Reading side-chain swaps in a minibinder for a CRM domain-containing protein

The starting design is a 64-residue minibinder that lays two helices against its target, a CRM domain-containing protein. Every structure and binding outcome here is predicted by computation, and none has been measured.

Target sequence: MIQLSSKERAFLRKLAHNLEPIVRIGKDGIDENVLKSIAEVVKKRELIKVKILQNSSVEIDREMADEIARDTKSVFVDRIGKILIFFKPKTTKDAKITPEFNEFRKSRKNKR

Starting design: SVDYQPFFVELYDRVVKEAKKQGLSKKEVKEIADIVADMLFELFLIQLQLDQLEEEEEEEEENQ

The predicted pose of the binder on its target:
């Protein structure tokens, strides 16, 4: 239900471009261990890629990606082929991506 | 929109400091910090909803 705007998705997708996938979904699909891994890494790294491996028969549509986001307390950004992108704002002083995202949101008010 | 990030960081920091001042264990402080972080994430989701509603109102006004 709650979604990023198209401009917000594009901004985060751009930041994710050079990231490597750090969570992988294999033939066992999405279980509690995969969800726990996503939650832990997205909390630490703010923006992550999750790769659906070739040996996986799992089909992940938009509704399932949103459910994964809810279960991991993150927001679904986009899907690019077998790659899912998730974002979680970080509230500690060492946040790297969250301040850039908030600056982007703030700049949307400034007309050019 | 207002950038709430500095307020969220400050609130998180104050809760952690207070929990330590009250003598809570490292485990207890982490549990409270995680609860606060979860609450701050919910506020972020509300901000996204409010921005979407504001954008819809602007679009309706342009279409009369």
């Amino acid at each position: 239900m709650i979604q990023l705007s198209s401009k917000e998705r594009a901004f985060l997708r751009k930041l994710a471009h050079n990231l490597e996938p750090i969570v992988r979904i294999g033939k066992d699909g999405i279980d509690e261990n995969v969800l726990k891994s996503i939650a832990e890494v997205v909390k630490k790294r703010e923006l992550i890629k999750v790769k659906i491996l070739q040996n996986s028969s799992v089909e992940i549509d938009r509704e399932m990606a949103d459910e994964i986001a809810r279960d991991t307390k993150s927001v679904f950004v986009d899907r690019i082929g077998k790659i899912l992108i998730f974002f979680k704002p970080k509230t500690t002083k060492d946040a790297k991506i969250t301040p850039e995202f908030n600056e982007f949101r703030k700049s949307r008010k400034n007309k050019r | 929109s207002v950038d709430y990030q500095p307020f969220f960081v400050e609130l998180y920091d104050r809760v952690v400091k207070e929990a330590k001042k009250q003598g809570l264990s490292k485990k207890e402080v982490k549990e409270i910090a995680d609860i606060v972080a979860d609450m701050l994430f919910e506020l972020f989701l509300i901000q996204l909803q409010l921005d979407q509603l504001e954008e819809e109102e602007e679009e309706e006004e342009e279409n009369q």

On the binder's first helix, Gln5, Val9 and Tyr12 meet the target loop from Lys90 to Lys93, and Gln5 also hydrogen-bonds to target Asn102. On the second, Phe41, Phe44, Leu45 and Leu48 cover a surface that includes target Ile2, Leu4, Val75, Pro89 and Phe101. Binder Asp51 and Glu55 form salt bridges with target Arg105 and Arg108. Each variant is made from, and compared with, the incumbent, the best design so far.

Q: What does Tyr12His do in the binder's first helix?

A: Computed binding goes up. Tyrosine rests against target Thr92, whereas histidine lies against Thr91 and hydrogen-bonds to both its side chain and its backbone. The smaller ring, with nitrogens able to donate or accept hydrogen bonds, probably suits this polar loop better. Binder Asp13 also gains contact with target Lys93, and binder Gln52 bonds to the backbone of target Gln3. This variant becomes the incumbent.

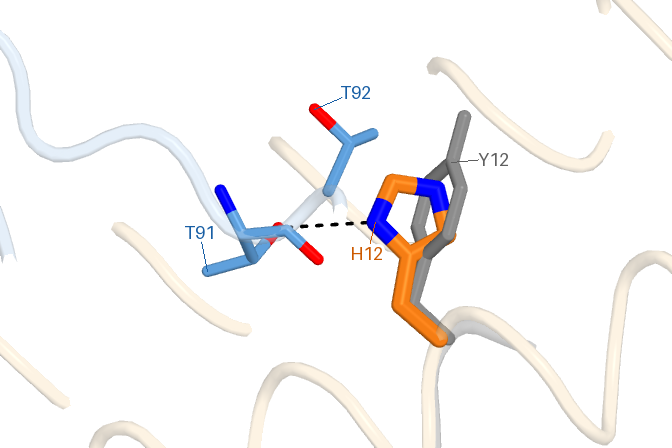
Tyr12His beside target Thr91 and Thr92, with the old side chain gray, the new one orange and target residues blue. These views use one predicted model apiece and draw its polar contacts as dashes; the discussion ignores those that don't recur across predictions.

Q: How does Asp3Asn, in the binder's opening loop, fare?

A: Predicted affinity holds about level. Aspartate sits near the like charge of target Glu103, while neutral asparagine hydrogen-bonds to it and touches Asn102. Relieving the repulsion looks attractive but brings no clear gain, so Asp3 stays.

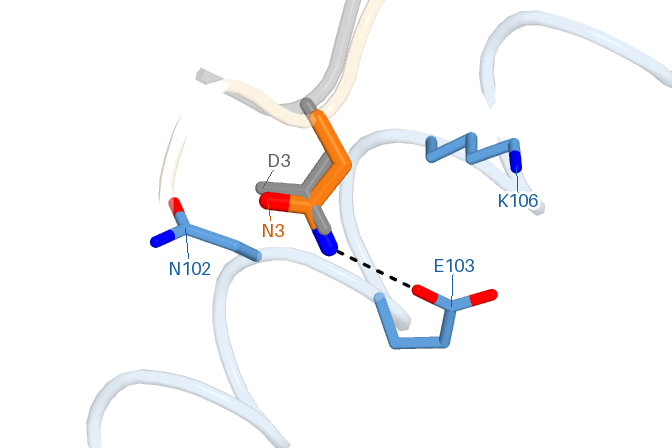
Asp3Asn with target Asn102, Glu103 and Lys106.

Q: What follows from Ser1Ala at the binder's N-terminus?

A: The swap is predicted to be harmful and is dropped. Serine and alanine both lie against target Lys109, so the contacts do not explain the loss.

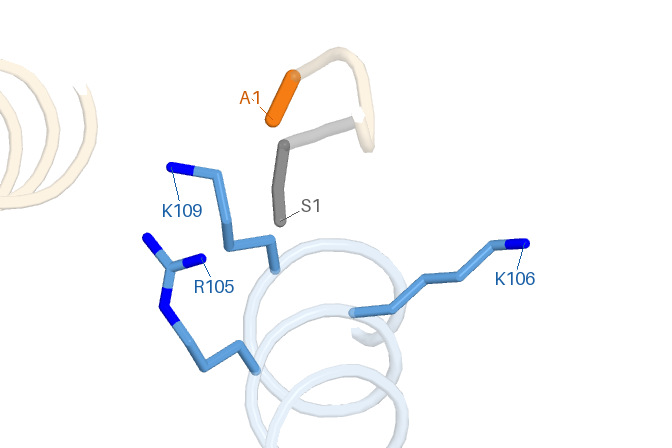
Ser1Ala with target Arg105, Lys106 and Lys109.

Q: What is the effect of Phe41Ala in the second helix?

A: It is predicted to destabilize the complex. The phenylalanine ring spans target Lys73, Ser74, Val75 and Pro89, but alanine's methyl group reaches only Pro89. Binder His12 also loses its bond to the backbone of target Thr91. With the neighboring side chains unchanged, the lost packing plausibly outweighs a new salt bridge between binder Asp3 and target Lys106. The incumbent keeps Phe41.

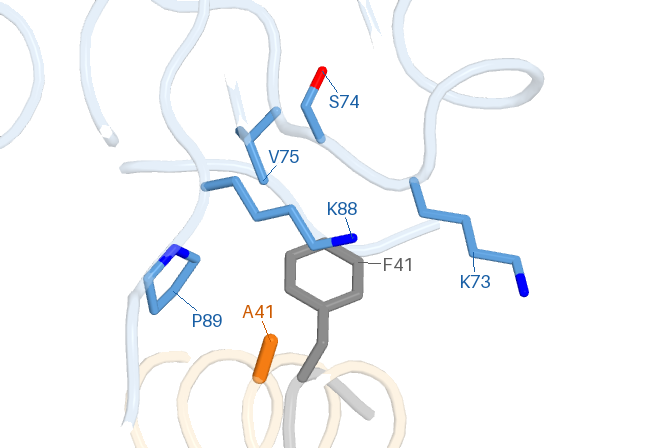
Phe41Ala with target Lys73, Ser74, Val75, Lys88 and Pro89.

Q: How does the complex respond to Leu48Val?

A: Computed binding is essentially unchanged. Valine meets target Ile2 and Leu4 just as leucine does, which suggests that this hydrophobic patch accepts a somewhat shorter nonpolar side chain. Leu48 remains.

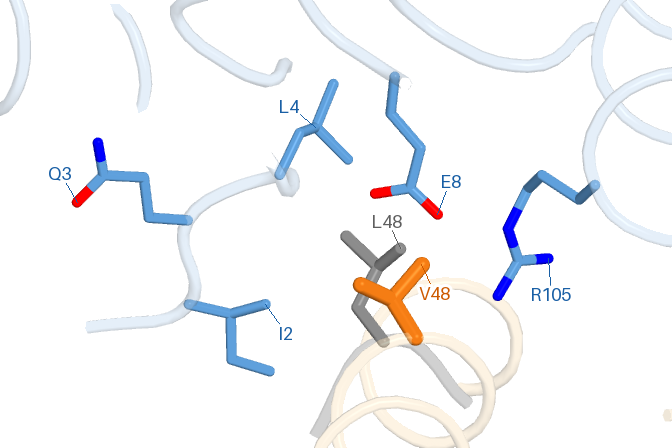
Leu48Val with target Ile2, Leu4, Glu8 and Arg105.

Q: What comes of Asp3Ala + Asp13Ser + Leu45Phe + Asp51Leu?

A: Predicted affinity decreases sharply, and the binder can no longer be placed reliably on the target. In the incumbent, Asp3 lies near target Glu103, Asp13 pairs with Lys93, Leu45 touches Ile2, and Asp51 pairs with Arg105 and Lys109. Removing these acids from a binder facing a lysine- and arginine-rich surface may be costly, as may the bulkier ring at position 45. No single swap can be blamed, and none is kept.

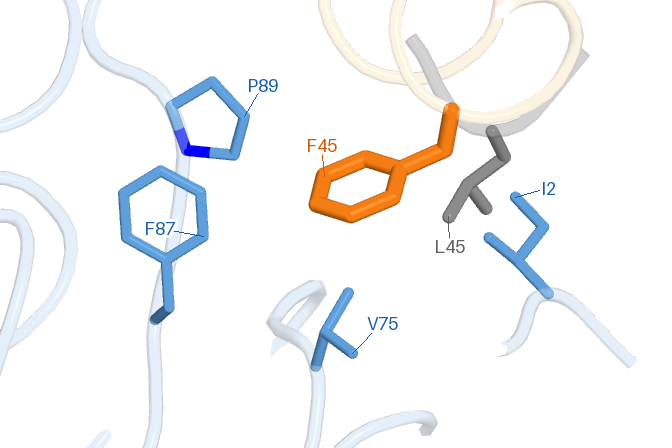
Leu45Phe with target Ile2, Val75, Phe87 and Pro89.

Q: How does Asp3Ser + Lys17Arg + Leu40Ile + Asp51Glu compare with the incumbent?

A: Computed binding goes down. Ser3 only grazes target Asn102, and Arg17 makes no lasting contact where lysine sat near target Lys93. Ile40 keeps leucine's contact with target Thr91, though binder Phe8 loses its own. Glu51 still pairs with target Arg105, but its other salt bridge moves from Lys109 to Arg108. These modest shifts point to no single cause, and the set is discarded.

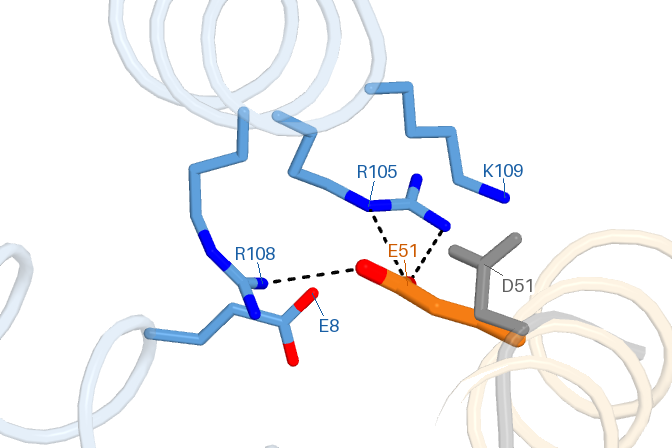
Asp51Glu with target Glu8, Arg105, Arg108 and Lys109.

Q: What does Asp13Ser do on its own?

A: It is predicted to be harmless. Serine gives up the salt bridge and packing with target Lys93, while the like-charge approach of binder Lys17 to that residue also disappears. The effects may offset each other, or the ion pair may be worth little. This swap alone does not reproduce the earlier collapse, and Asp13 stays.

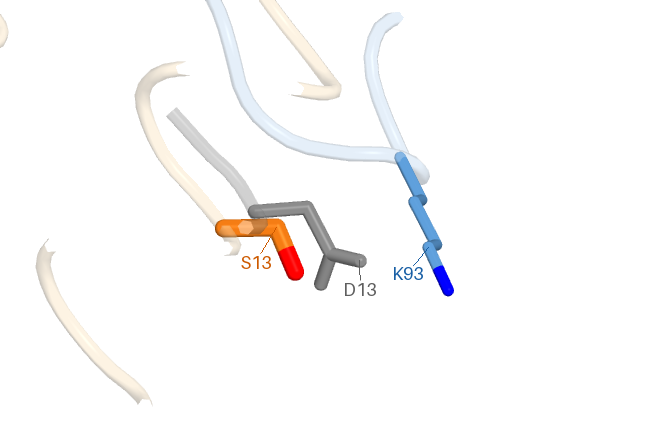
Asp13Ser with target Lys93.

Q: What happens with Ala33Gly in the second helix?

A: Predicted affinity increases. Neither residue makes a steady contact with the target, and glycine usually weakens a helix, so the gain has no evident explanation at the interface. The variant becomes the incumbent, carrying His12 and Gly33.

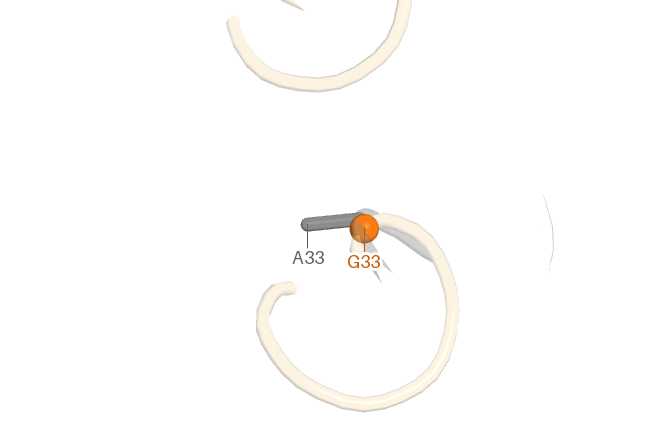
Ala33Gly, with no target residue near enough to be drawn.

Q: What is the result of Gln5Gly in the first helix?

A: Computed binding hardly moves. Glutamine hydrogen-bonds to target Asn102 and the backbone of Lys90 and lies against Thr98, whereas glycine just brushes Asn102. Those bonds apparently add little overall, perhaps because water can satisfy the same polar groups. Gln5 is retained.

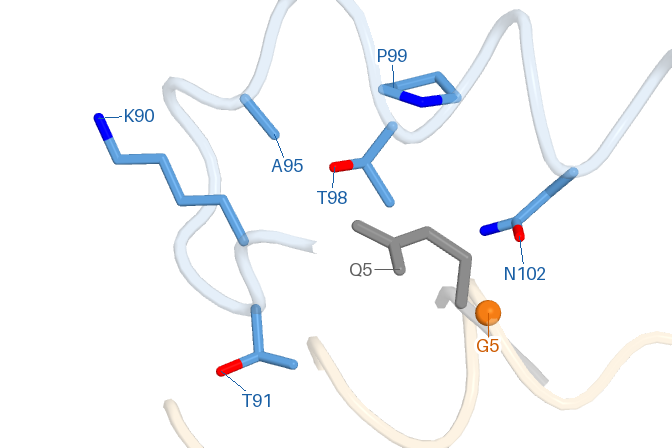
Gln5Gly with target Lys90, Thr98, Pro99 and Asn102.

Q: And Gln5Pro at the same position?

A: This swap is predicted to destabilize the complex. Proline touches target Asn102 but loses glutamine's hydrogen bonds and its contact with Thr98. Since glycine loses these without penalty, a likelier cause is proline's rigid ring, which may alter how the start of the helix sits. The incumbent stands.

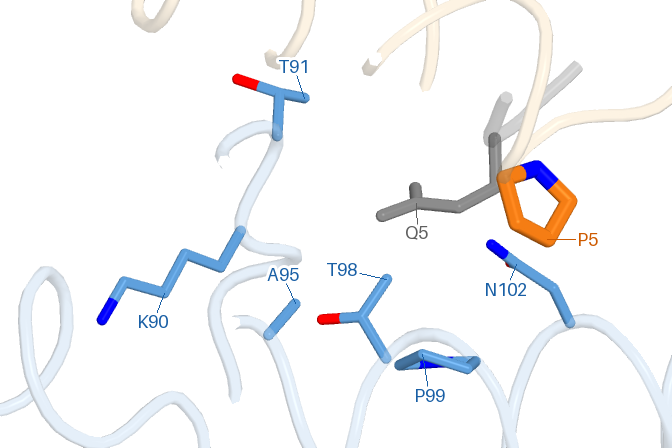
Gln5Pro with target Lys90, Thr98, Pro99 and Asn102.

Q: What does Asp38Glu + Leu40Arg + Phe41Met + Leu48Arg do to the second helix's interface?

A: Computed binding goes down steeply, and no dependable bound arrangement emerges. In the incumbent, Asp38 pairs with target Lys88, Leu40 touches Thr91, Phe41 covers Val75 and Pro89, and Leu48 meets Ile2 and Leu4. Arginines in place of leucines would put positive charge at packing sites on an already basic target. That is a plausible cause, though the swaps are not tested separately. All are dropped.

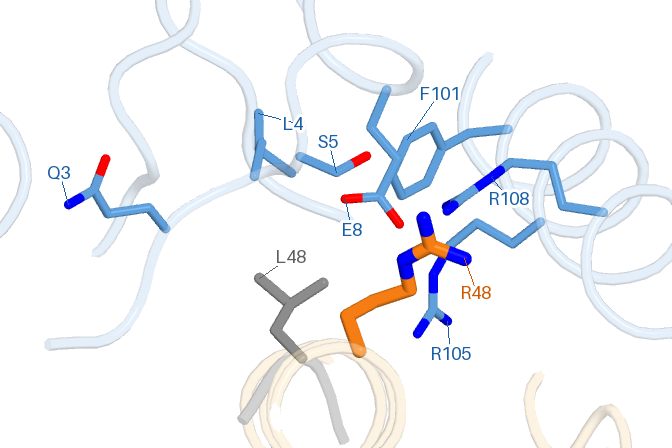
Leu48Arg, overlaid on the incumbent's pose, with target Leu4, Glu8, Phe101 and Arg105.

Q: How does Val9His fare against the target loop?

A: Predicted affinity decreases. Valine nestles against target Thr91, Thr92 and Lys93. Histidine keeps the latter two and hydrogen-bonds to the Thr91 backbone, but binder Gln5 loses its hold on target Lys90 and Thr98. The larger ring may shift the helix against the loop, since losing Gln5's contacts is tolerated in Gln5Gly. Val9 stays.

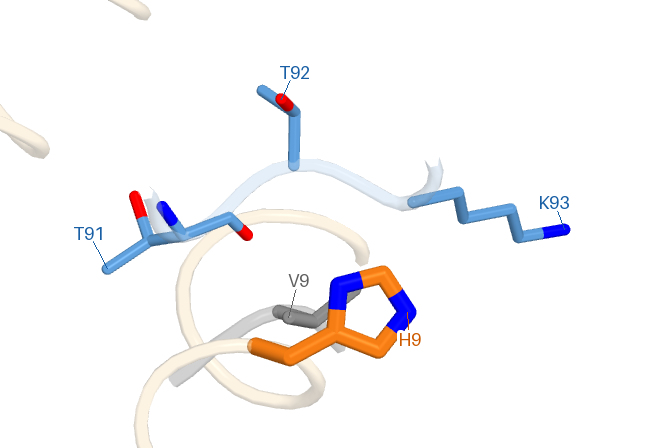
Val9His with target Thr91, Thr92 and Lys93.

Q: What changes with Gln49Phe?

A: The complex is predicted to be about as stable as before. Both side chains lie against target Ile2, and the aromatic ring finds no further partner, which may be why extra hydrophobic surface earns nothing. The swap is not adopted.

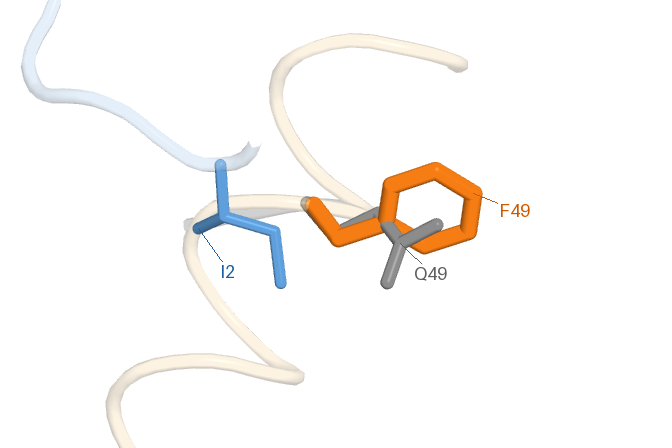
Gln49Phe with target Ile2.

Q: What is the outcome of Lys30Phe?

A: Computed binding stays roughly the same. The swap removes a positive charge near target Lys43, but phenylalanine makes no persistent contact of its own. The repulsion is probably weak, and Lys30 remains.

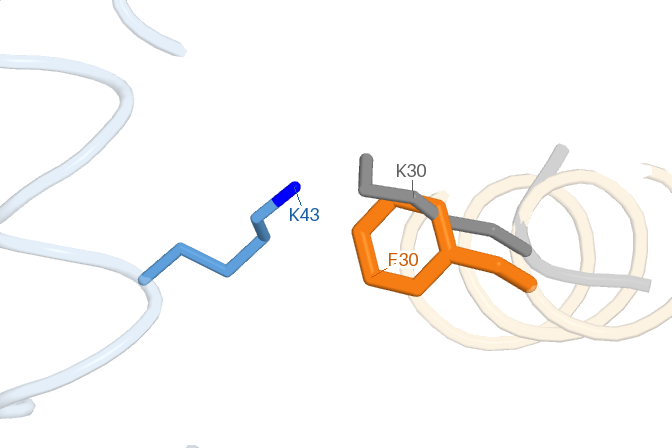
Lys30Phe with target Lys43.

Q: What does His12Tyr do now that Gly33 is present?

A: It is predicted to be harmful. Tyrosine returns to target Thr92, the hydrogen bonds to Thr91 vanish, and binder Phe8 also loses contact with Thr91. This mirrors Tyr12His and supports the inference that histidine fits this loop better. His12 stays.

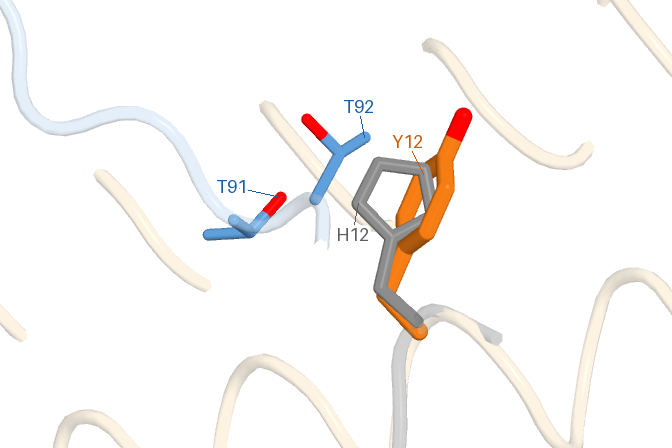
His12Tyr with target Thr91 and Thr92.

Q: How does Gln5Tyr + Phe41Ala + Phe44Tyr + Gln52Asn fare?

A: Together the swaps are predicted to stabilize the complex. Tyr5 keeps the bond to the target Lys90 backbone and spreads across Thr91, Thr98, Pro99 and Asn102. Tyr44 leaves target Phe87, stays on Pro89 and Phe101, and adds hydrogen bonds to Asn102 and Arg105, which its new hydroxyl makes possible. Asn52 bonds to target Glu8 in place of the Gln3 backbone, and Ala41 again touches only Pro89.

Binder Asp3 gains a salt bridge with target Lys106, while His12 exchanges its Thr91 bonds for contact with Thr92. Phe41Ala is predicted to be harmful alone, so its companions may compensate for it or let the binder settle differently, but none can be credited individually. This variant becomes the incumbent.

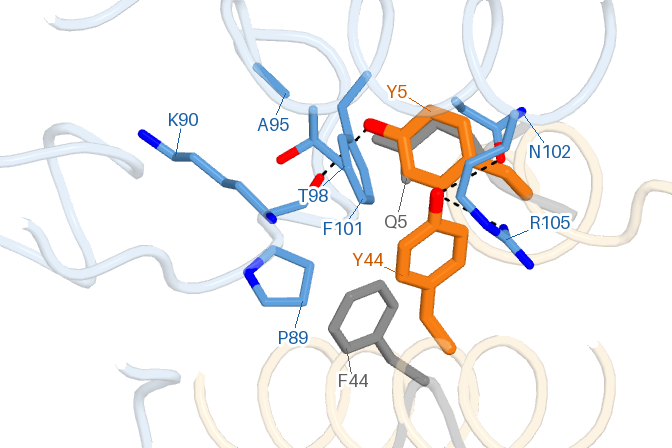
Gln5Tyr + Phe44Tyr with target Pro89, Lys90, Thr98, Phe101, Asn102 and Arg105.

Q: What about Tyr4Leu in the first helix?

A: Predicted affinity shows no real change. Neither side chain engages the target consistently, which fits the neutral result. Tyr4 stays.

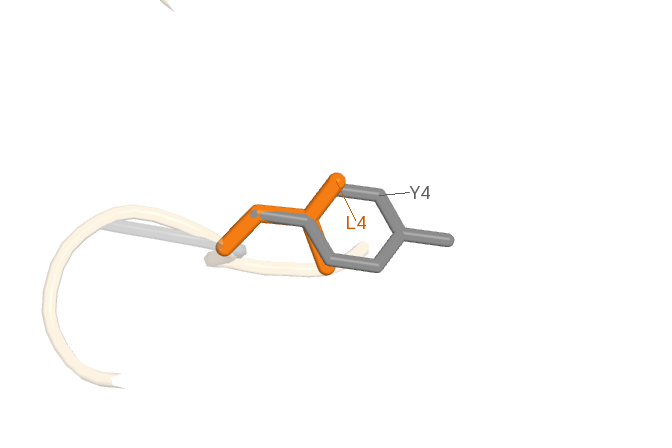
Tyr4Leu, with no target residue within drawing range.

The best design overall carries Gln5Tyr + Tyr12His + Ala33Gly + Phe41Ala + Phe44Tyr + Gln52Asn. Its computed binding is far above that of the starting design, and its interface is modelled with confidence.

Final design: SVDYYPFFVELHDRVVKEAKKQGLSKKEVKEIGDIVADMLAELYLIQLQLDNLEEEEEEEEENQ

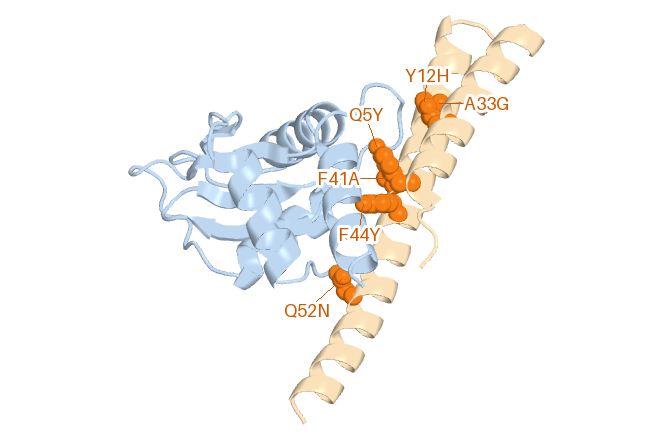
The whole final complex, with the target pale blue, the binder pale orange and side chains that differ from the start shown as orange spheres.

Against this target, the predictions favor a nonpolar center with polar and acidic edges. Binder positions 45 and 48 cover target Ile2, Leu4, Val75 and Phe101 with leucines, and valine is tolerated at 48. Tyrosines at 5 and 44 combine packing with hydrogen bonds around target Pro89, Lys90 and Asn102, although they are favored only as part of a set with Ala41 and Asn52. Without that set, phenylalanine is preferred to alanine at 41.

Along the target loop from Thr91 to Lys93, the predictions favor compact valine over histidine at binder position 9 and histidine over tyrosine at 12, though His12's hydrogen bonds do not persist in the final model. Ser1 and Gly33 are also preferred, for reasons the contacts do not reveal. Acids at binder positions 3, 51 and 55 complement target Lys106, Arg105, Lys109 and Arg108, while the charge at 13 appears dispensable. The predictions argue against proline at 5 and, less specifically, against combinations that strip several acids or put arginines where leucines pack.